Q: What chemical problem does this site on the Actinomycetes phosphoribosyl-dephospho-CoA transferase pose?

A: It mixes arginine-rich strands and loops with scattered acidic groups and a nonpolar stretch of leucine, proline and alanine, so a binder must suit both charged and oily surfaces. All structures and effects described here are computed predictions, not measurements.

Q: The target sequence is: MTAVRPRDLLRLTRTRGIVPADAPGWVAPVLKGAAWIVVRRGGGRNGMRDGRIPVGVRGPTRAHRFASEIPADSVAEALTPEKLATRRSMVIRTLSAFRRLHAVASVIEEATHLPWGPTGSVGFELAAGVPVVTATSDLDLMIRSATLPPRAVAERVHQVLGRLPARVDCLIETDEGAVALGELVSSADAVLLRTPAGPRLVPVPWQETG

The starting 77-residue minibinder is: MSRLERFKQILRQEVEKEDGGLPKEFAEENASFVEKAVEVVGRDSLSEENQRIAEALKEAFRRGDEEEVRRLIERLR

This is the structural model for those sequences.
Amino acid sequence: MTAVRPRDLLRLTRTRGIVPADAPGWVAPVLKGAAWIVVRRGGGRNGMRDGRIPVGVRGPTRAHRFASEIPADSVAEALTPEKLATRRSMVIRTLSAFRRLHAVASVIEEATHLPWGPTGSVGFELAAGVPVVTATSDLDLMIRSATLPPRAVAERVHQVLGRLPARVDCLIETDEGAVALGELVSSADAVLLRTPAGPRLVPVPWQETG
Amino acid sequence: MSRLERFKQILRQEVEKEDGGLPKEFAEENASFVEKAVEVVGRDSLSEENQRIAEALKEAFRRGDEEEVRRLIERLR
Repeated sequence: MTAVRPRDLLRLTRTRGIVPADAPGWVAPVLKGAAWIVVRRGGGRNGMRDGRIPVGVRGPTRAHRFASEIPADSVAEALTPEKLATRRSMVIRTLSAFRRLHAVASVIEEATHLPWGPTGSVGFELAAGVPVVTATSDLDLMIRSATLPPRAVAERVHQVLGRLPARVDCLIETDEGAVALGELVSSADAVLLRTPAGPRLVPVPWQETG
Repeated sequence: MSRLERFKQILRQEVEKEDGGLPKEFAEENASFVEKAVEVVGRDSLSEENQRIAEALKEAFRRGDEEEVRRLIERLR
């Protein structure tokens, strides 16, 4: 395993010695079921520190969230959001979140020409093949852009997502960290960039005409 | 969106993120997130009571106490 990035999904080769002794009781059963876990922010340049990857384990409800670290050599497989986007036709369920995913795919591709994909419960269902998405599930997206995108691109994507009948959350993942698309479009001066070293206030790169 | 609503949104997004909660091993990074959120919205845009709540939020973030974070966010007004 040479590199991982936040929001990649990982499948473990083993769970023995992975679960901390003081972990909540629900964690071990989730991992034993060949569960997929999510890479968190906080690793080094390659997504890890001292051979360990910061990860999050999600249980059956919102209250079941557990942050941990795992050895990189315990990873059997990794799936990126952009790979999950290419698998979107593999799920035949017609729930609102999947319909929204299908509705935005070509527009995001045409507007950005950037790697993109689903995260959250939609991404998890595409990776794990188990039906976790519900009628009220949000659609969470990631767009990968080395630097903050031009204003026209960000505004176009935001506009397209805003026309959908239910909320779509979109995160722009840059080489230095992540910013929420809605925050980026609505801010005049600065936005909060979520980096491996913590949050950082950065100026919006766009200048007002005037 | 008001500056207070933006402050609440930033905090909610961090505590509710899909990739995990507030891990205790990152206590100082967690606390720093609150301080940076205050800077984004402008400290002077927060009432004295809300500034006290923000200090309590910083400590709750440091401890990784997600339930207390949610309670404190709802007290901001």

Each trial mutates the parent sequence, meaning the best binder so far. What does D19E do?

A: It ranks far higher and is carried forward. In a binder loop, D19 rests against target V38 and R40. Glutamate keeps the R40 contact and forms a salt bridge with target R7, probably thanks to its longer reach. The binder also shifts, pairing its R3 and R6 with target D189.

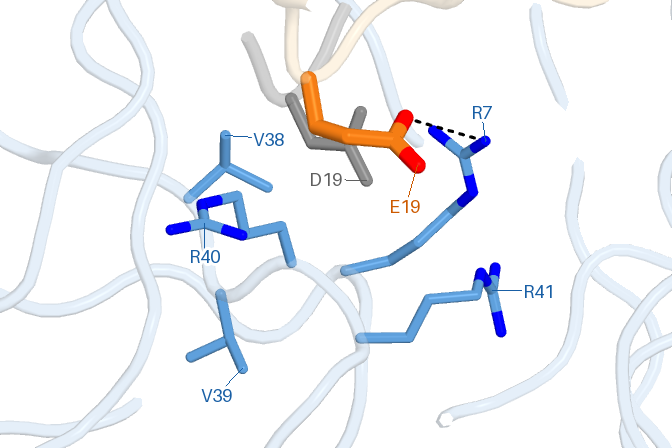
D19E near target R7, V38 and R40, with the old side chain gray, the new one orange and target residues blue. In every panel, a dashed line is a polar contact in that particular model; the description keeps to bonds found in a majority of the models.

Q: What about E29D, in the second helix?

A: It is predicted to impair binding greatly. E29 only grazes target A197 and P199, while aspartate makes no lasting contact, and the binder moves and loses its bridges to target D189. Such faint local contacts explain little; aspartate's poor fit in helices may matter.

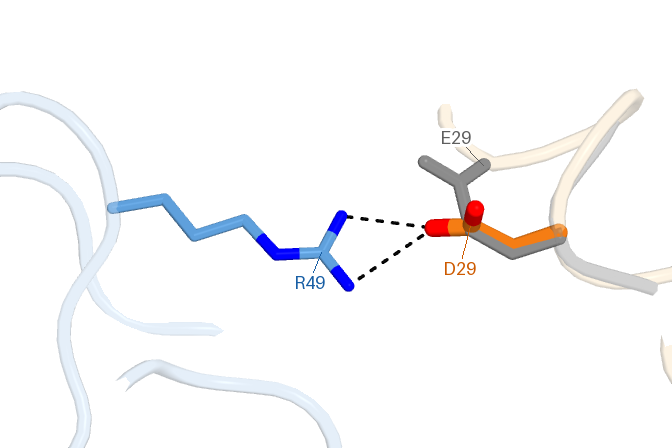
E29D with target R49, the old binder overlaid on the new pose.

Q: And F33V, one turn along?

A: It outperforms the parent sequence in silico and replaces it. F33 lies against target L192, P199 and L201, whereas valine touches just P199. Less contact does not explain a gain, but the smaller side chain may allow the accompanying shift, in which binder E14 pairs with target R194.

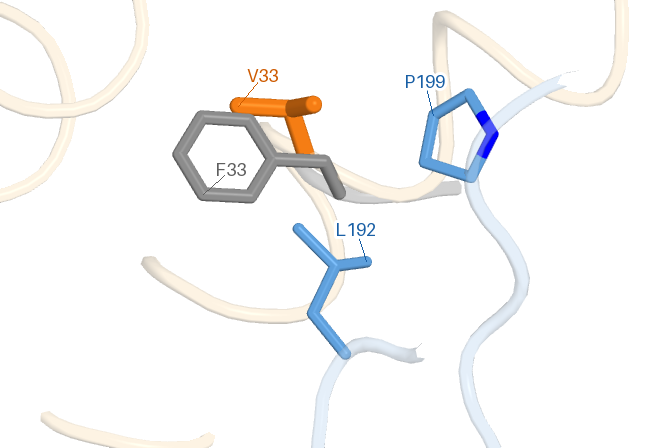
F33V with target L192 and P199, the old binder overlaid on the new pose.

Q: How does K17Q fare in the first helix?

A: It ranks lower. Glutamine removes a positive charge near target R194 and makes a backbone hydrogen bond with target R65. However, the binder moves, breaking its E19 bridge to target R58 and its G20 bond to target A67, which may outweigh the local relief.

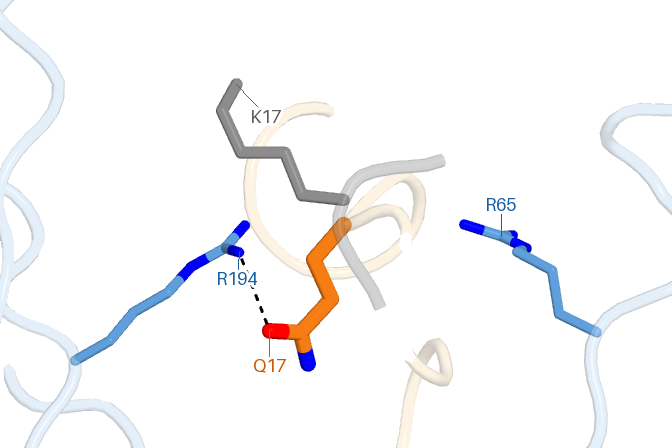
K17Q beside target R65 and R194.

Q: What happens with E29F?

A: The modelled interaction gets much weaker. In this parent sequence, E29 lies against target G198 and P199. With phenylalanine, the binder cannot be placed reliably, so crowding of that target segment by the ring is only a guess.

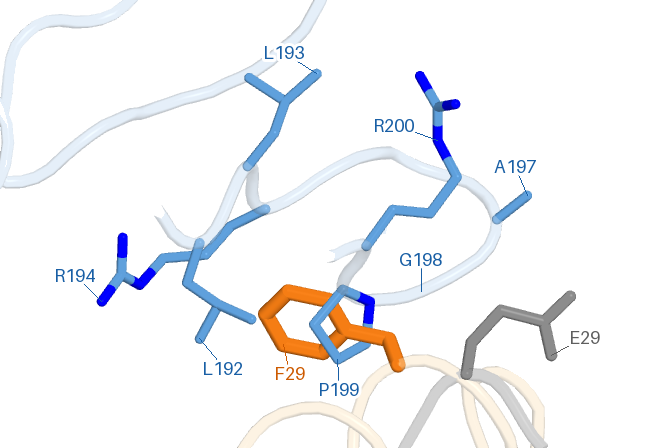
E29F overlaid on the earlier pose, near target R194, G198 and P199.

Q: And G20V, in the loop after the first helix?

A: It is predicted to be very harmful. G20 makes a backbone-to-backbone hydrogen bond with target A67. Valine instead presses against target R40, G56 and A67 in an altered pose. Having no side chain probably lets glycine bring the two backbones together.

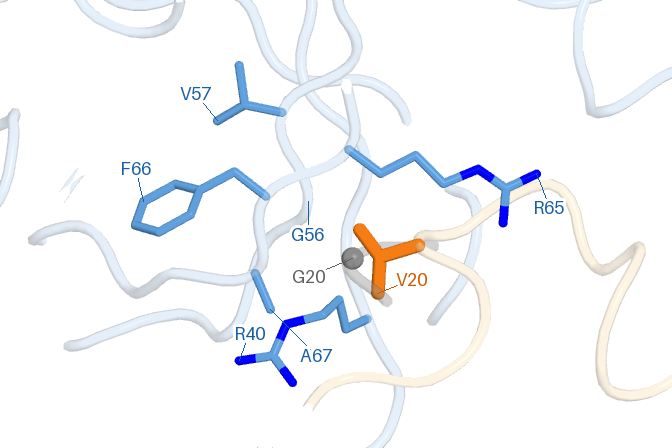
G20V among target R40, G56 and A67.

Q: What does E16D do?

A: It is predicted to be harmless but no help, so the parent sequence stays. This first-helix position trades simple contact with target R62 for a salt bridge to it. The pairing may only repay the cost of displacing water.

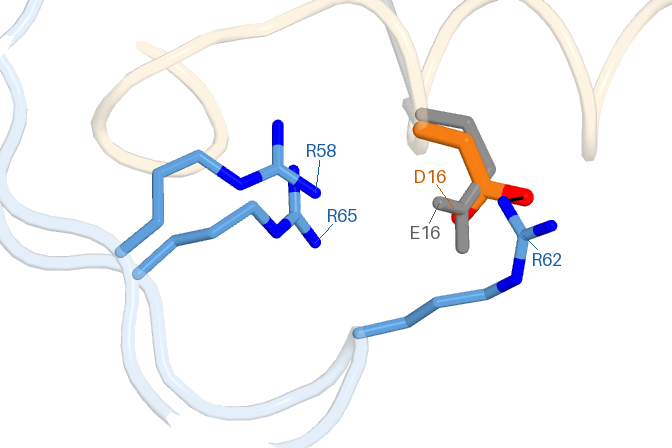
E16D near target R58, R62 and R65.

Q: What about F26W, in the binder's loop?

A: It ranks far lower. F26 sits against target A197 and G198, and tryptophan adds target R41 and P196. These contacts do not explain the drop, although the larger ring may fit awkwardly.

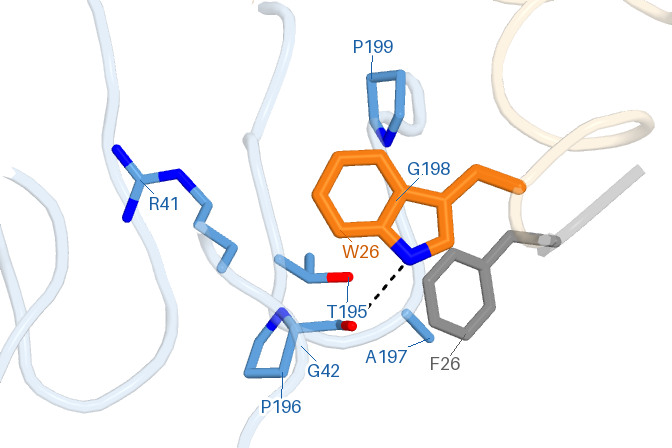
F26W beside target R41, P196, A197 and G198.

Q: And the small, polar F26N?

A: It underperforms by a wide margin in silico. Asparagine loses the ring's hold on target A197 and G198, and the binder shifts, separating its E19 from target R58. A short amide apparently cannot replace a flat, nonpolar face.

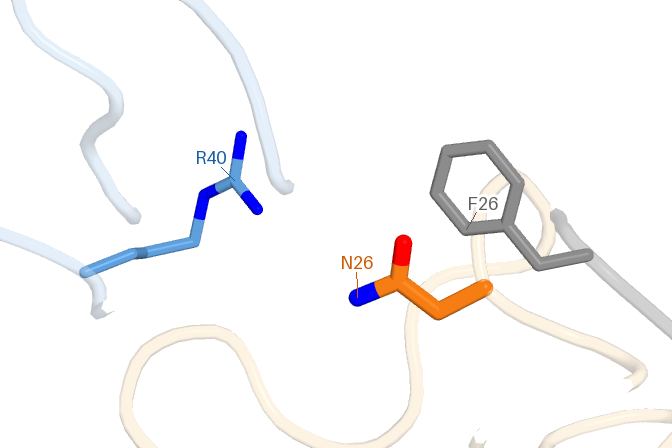
F26N with target R40, the old binder overlaid on the new pose.

Q: How does the nonpolar F26I compare?

A: The modelled interaction is much weaker than with the parent sequence. Isoleucine also finds no stable target contact, and the pose changes. Together, these mutations suggest that the size and shape of F26 matter beyond its oiliness.

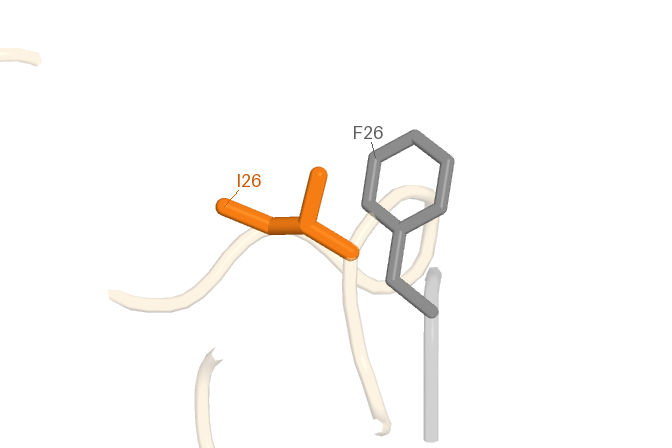
F26I, with the old binder overlaid on the new pose.

Q: What does E19R do?

A: It is predicted to impair binding severely. E19 bridges target R7 and R58 and touches V38, while the arginine variant has no dependable placement. Repulsion from those target arginines is a likely cause.

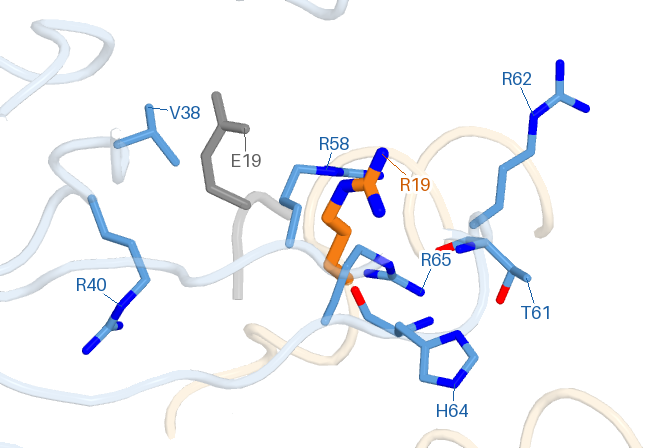
E19R overlaid on the earlier pose, near target V38, R40 and R58.

Q: And E66M, in the fourth helix?

A: It ranks far lower. E66 forms a salt bridge with target R65, which uncharged methionine cannot make. That loss may be responsible, but the variant's pose is too uncertain to show new contacts.

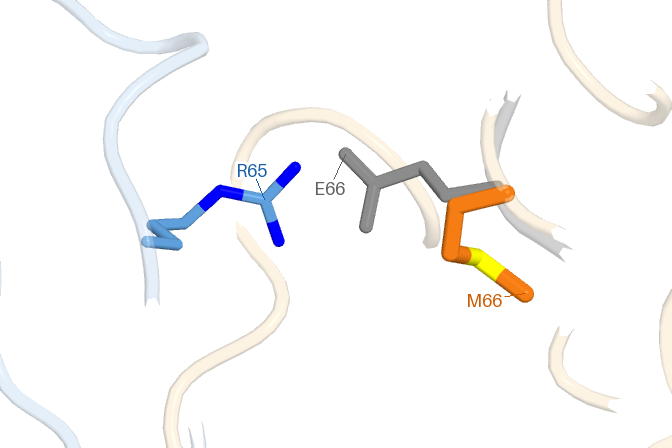
E66M overlaid on the earlier pose, beside target R65.

Q: How does E14L fare in the first helix?

A: It is predicted to improve binding and joins the parent sequence. E14 pairs with target R194 but also sits near the like charge of target E183. Leucine gives up both and nestles against target L192 and P199, while the binder shifts so that its R6 bridges to E183. Nonpolar contact and reduced repulsion plausibly outweigh the lost pair.

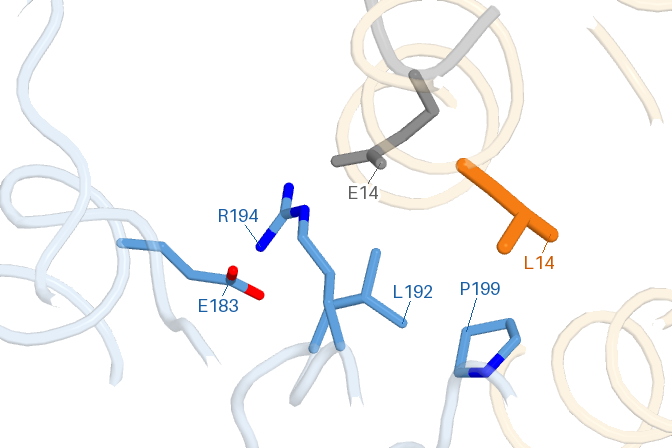
E14L among target E183, L192, R194 and P199.

Q: What about E29A?

A: The ranking is essentially unchanged, so E29 stays. Glutamate touches target G198 and P199, and alanine retains only G198. The charge seems dispensable, and alanine, unlike aspartate or phenylalanine, is both small and well suited to a helix.

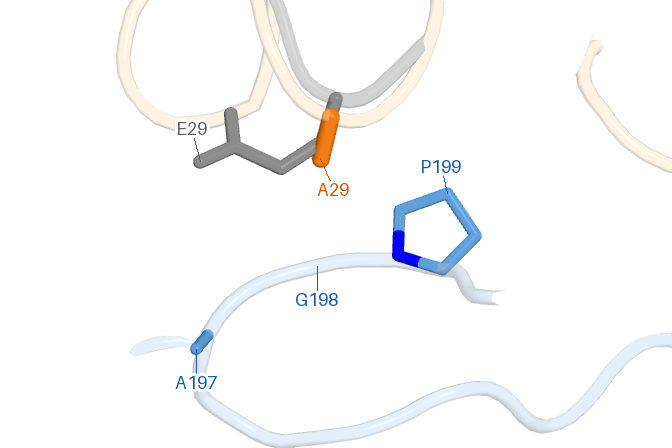
E29A beside target A197, G198 and P199.

Q: And K36Q, in the second helix?

A: It is predicted to be neutral and is not kept. Both side chains lean on target L201, and glutamine adds a hydrogen bond to its backbone. Binder V40 loses contact with target A190, which may offset that gain.

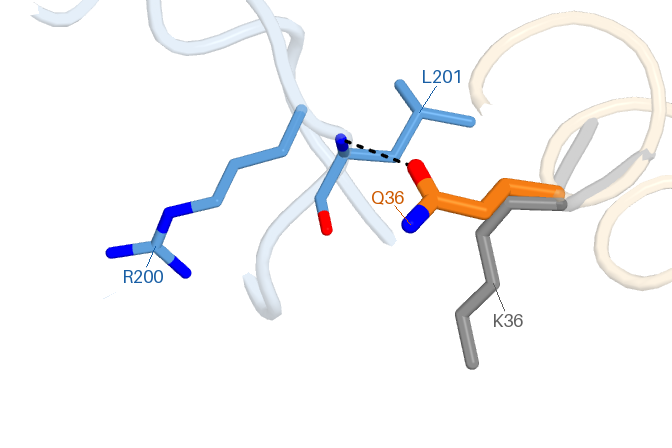
K36Q beside target R200 and L201.

Q: Which design ranks highest overall?

A: E14L/D19E/F33V, which ranks far above the start and has a confidently predicted interface. Its sequence is: MSRLERFKQILRQLVEKEEGGLPKEFAEENASVVEKAVEVVGRDSLSEENQRIAEALKEAFRRGDEEEVRRLIERLR

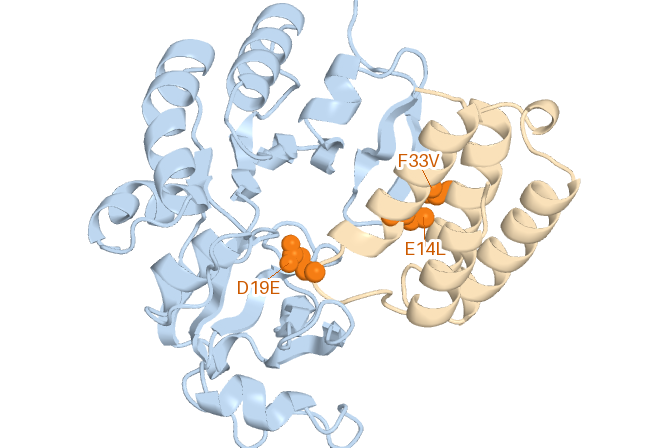
The final complex, with the target pale blue, the binder pale orange and the E14L/D19E/F33V side chains as orange spheres.

Q: What does this target want from a binder?

A: The predictions favor acidic side chains facing its arginines: binder E19 reaching target R7 and R58, and binder E66 meeting target R65. In the binder's loop, they favor G20 for backbone pairing with target A67, and F26 against target P196 through P199. Over target L192 and P199, they prefer aliphatic side chains, L14 and V33, with binder R6 pairing with target E183 nearby.

They disfavor a positive charge at binder position 19, methionine at 66, valine at 20, glutamine at 17, aspartate or a bulky ring at 29, and larger, polar or branched replacements for F26. An added contact alone is no assurance of better predicted binding.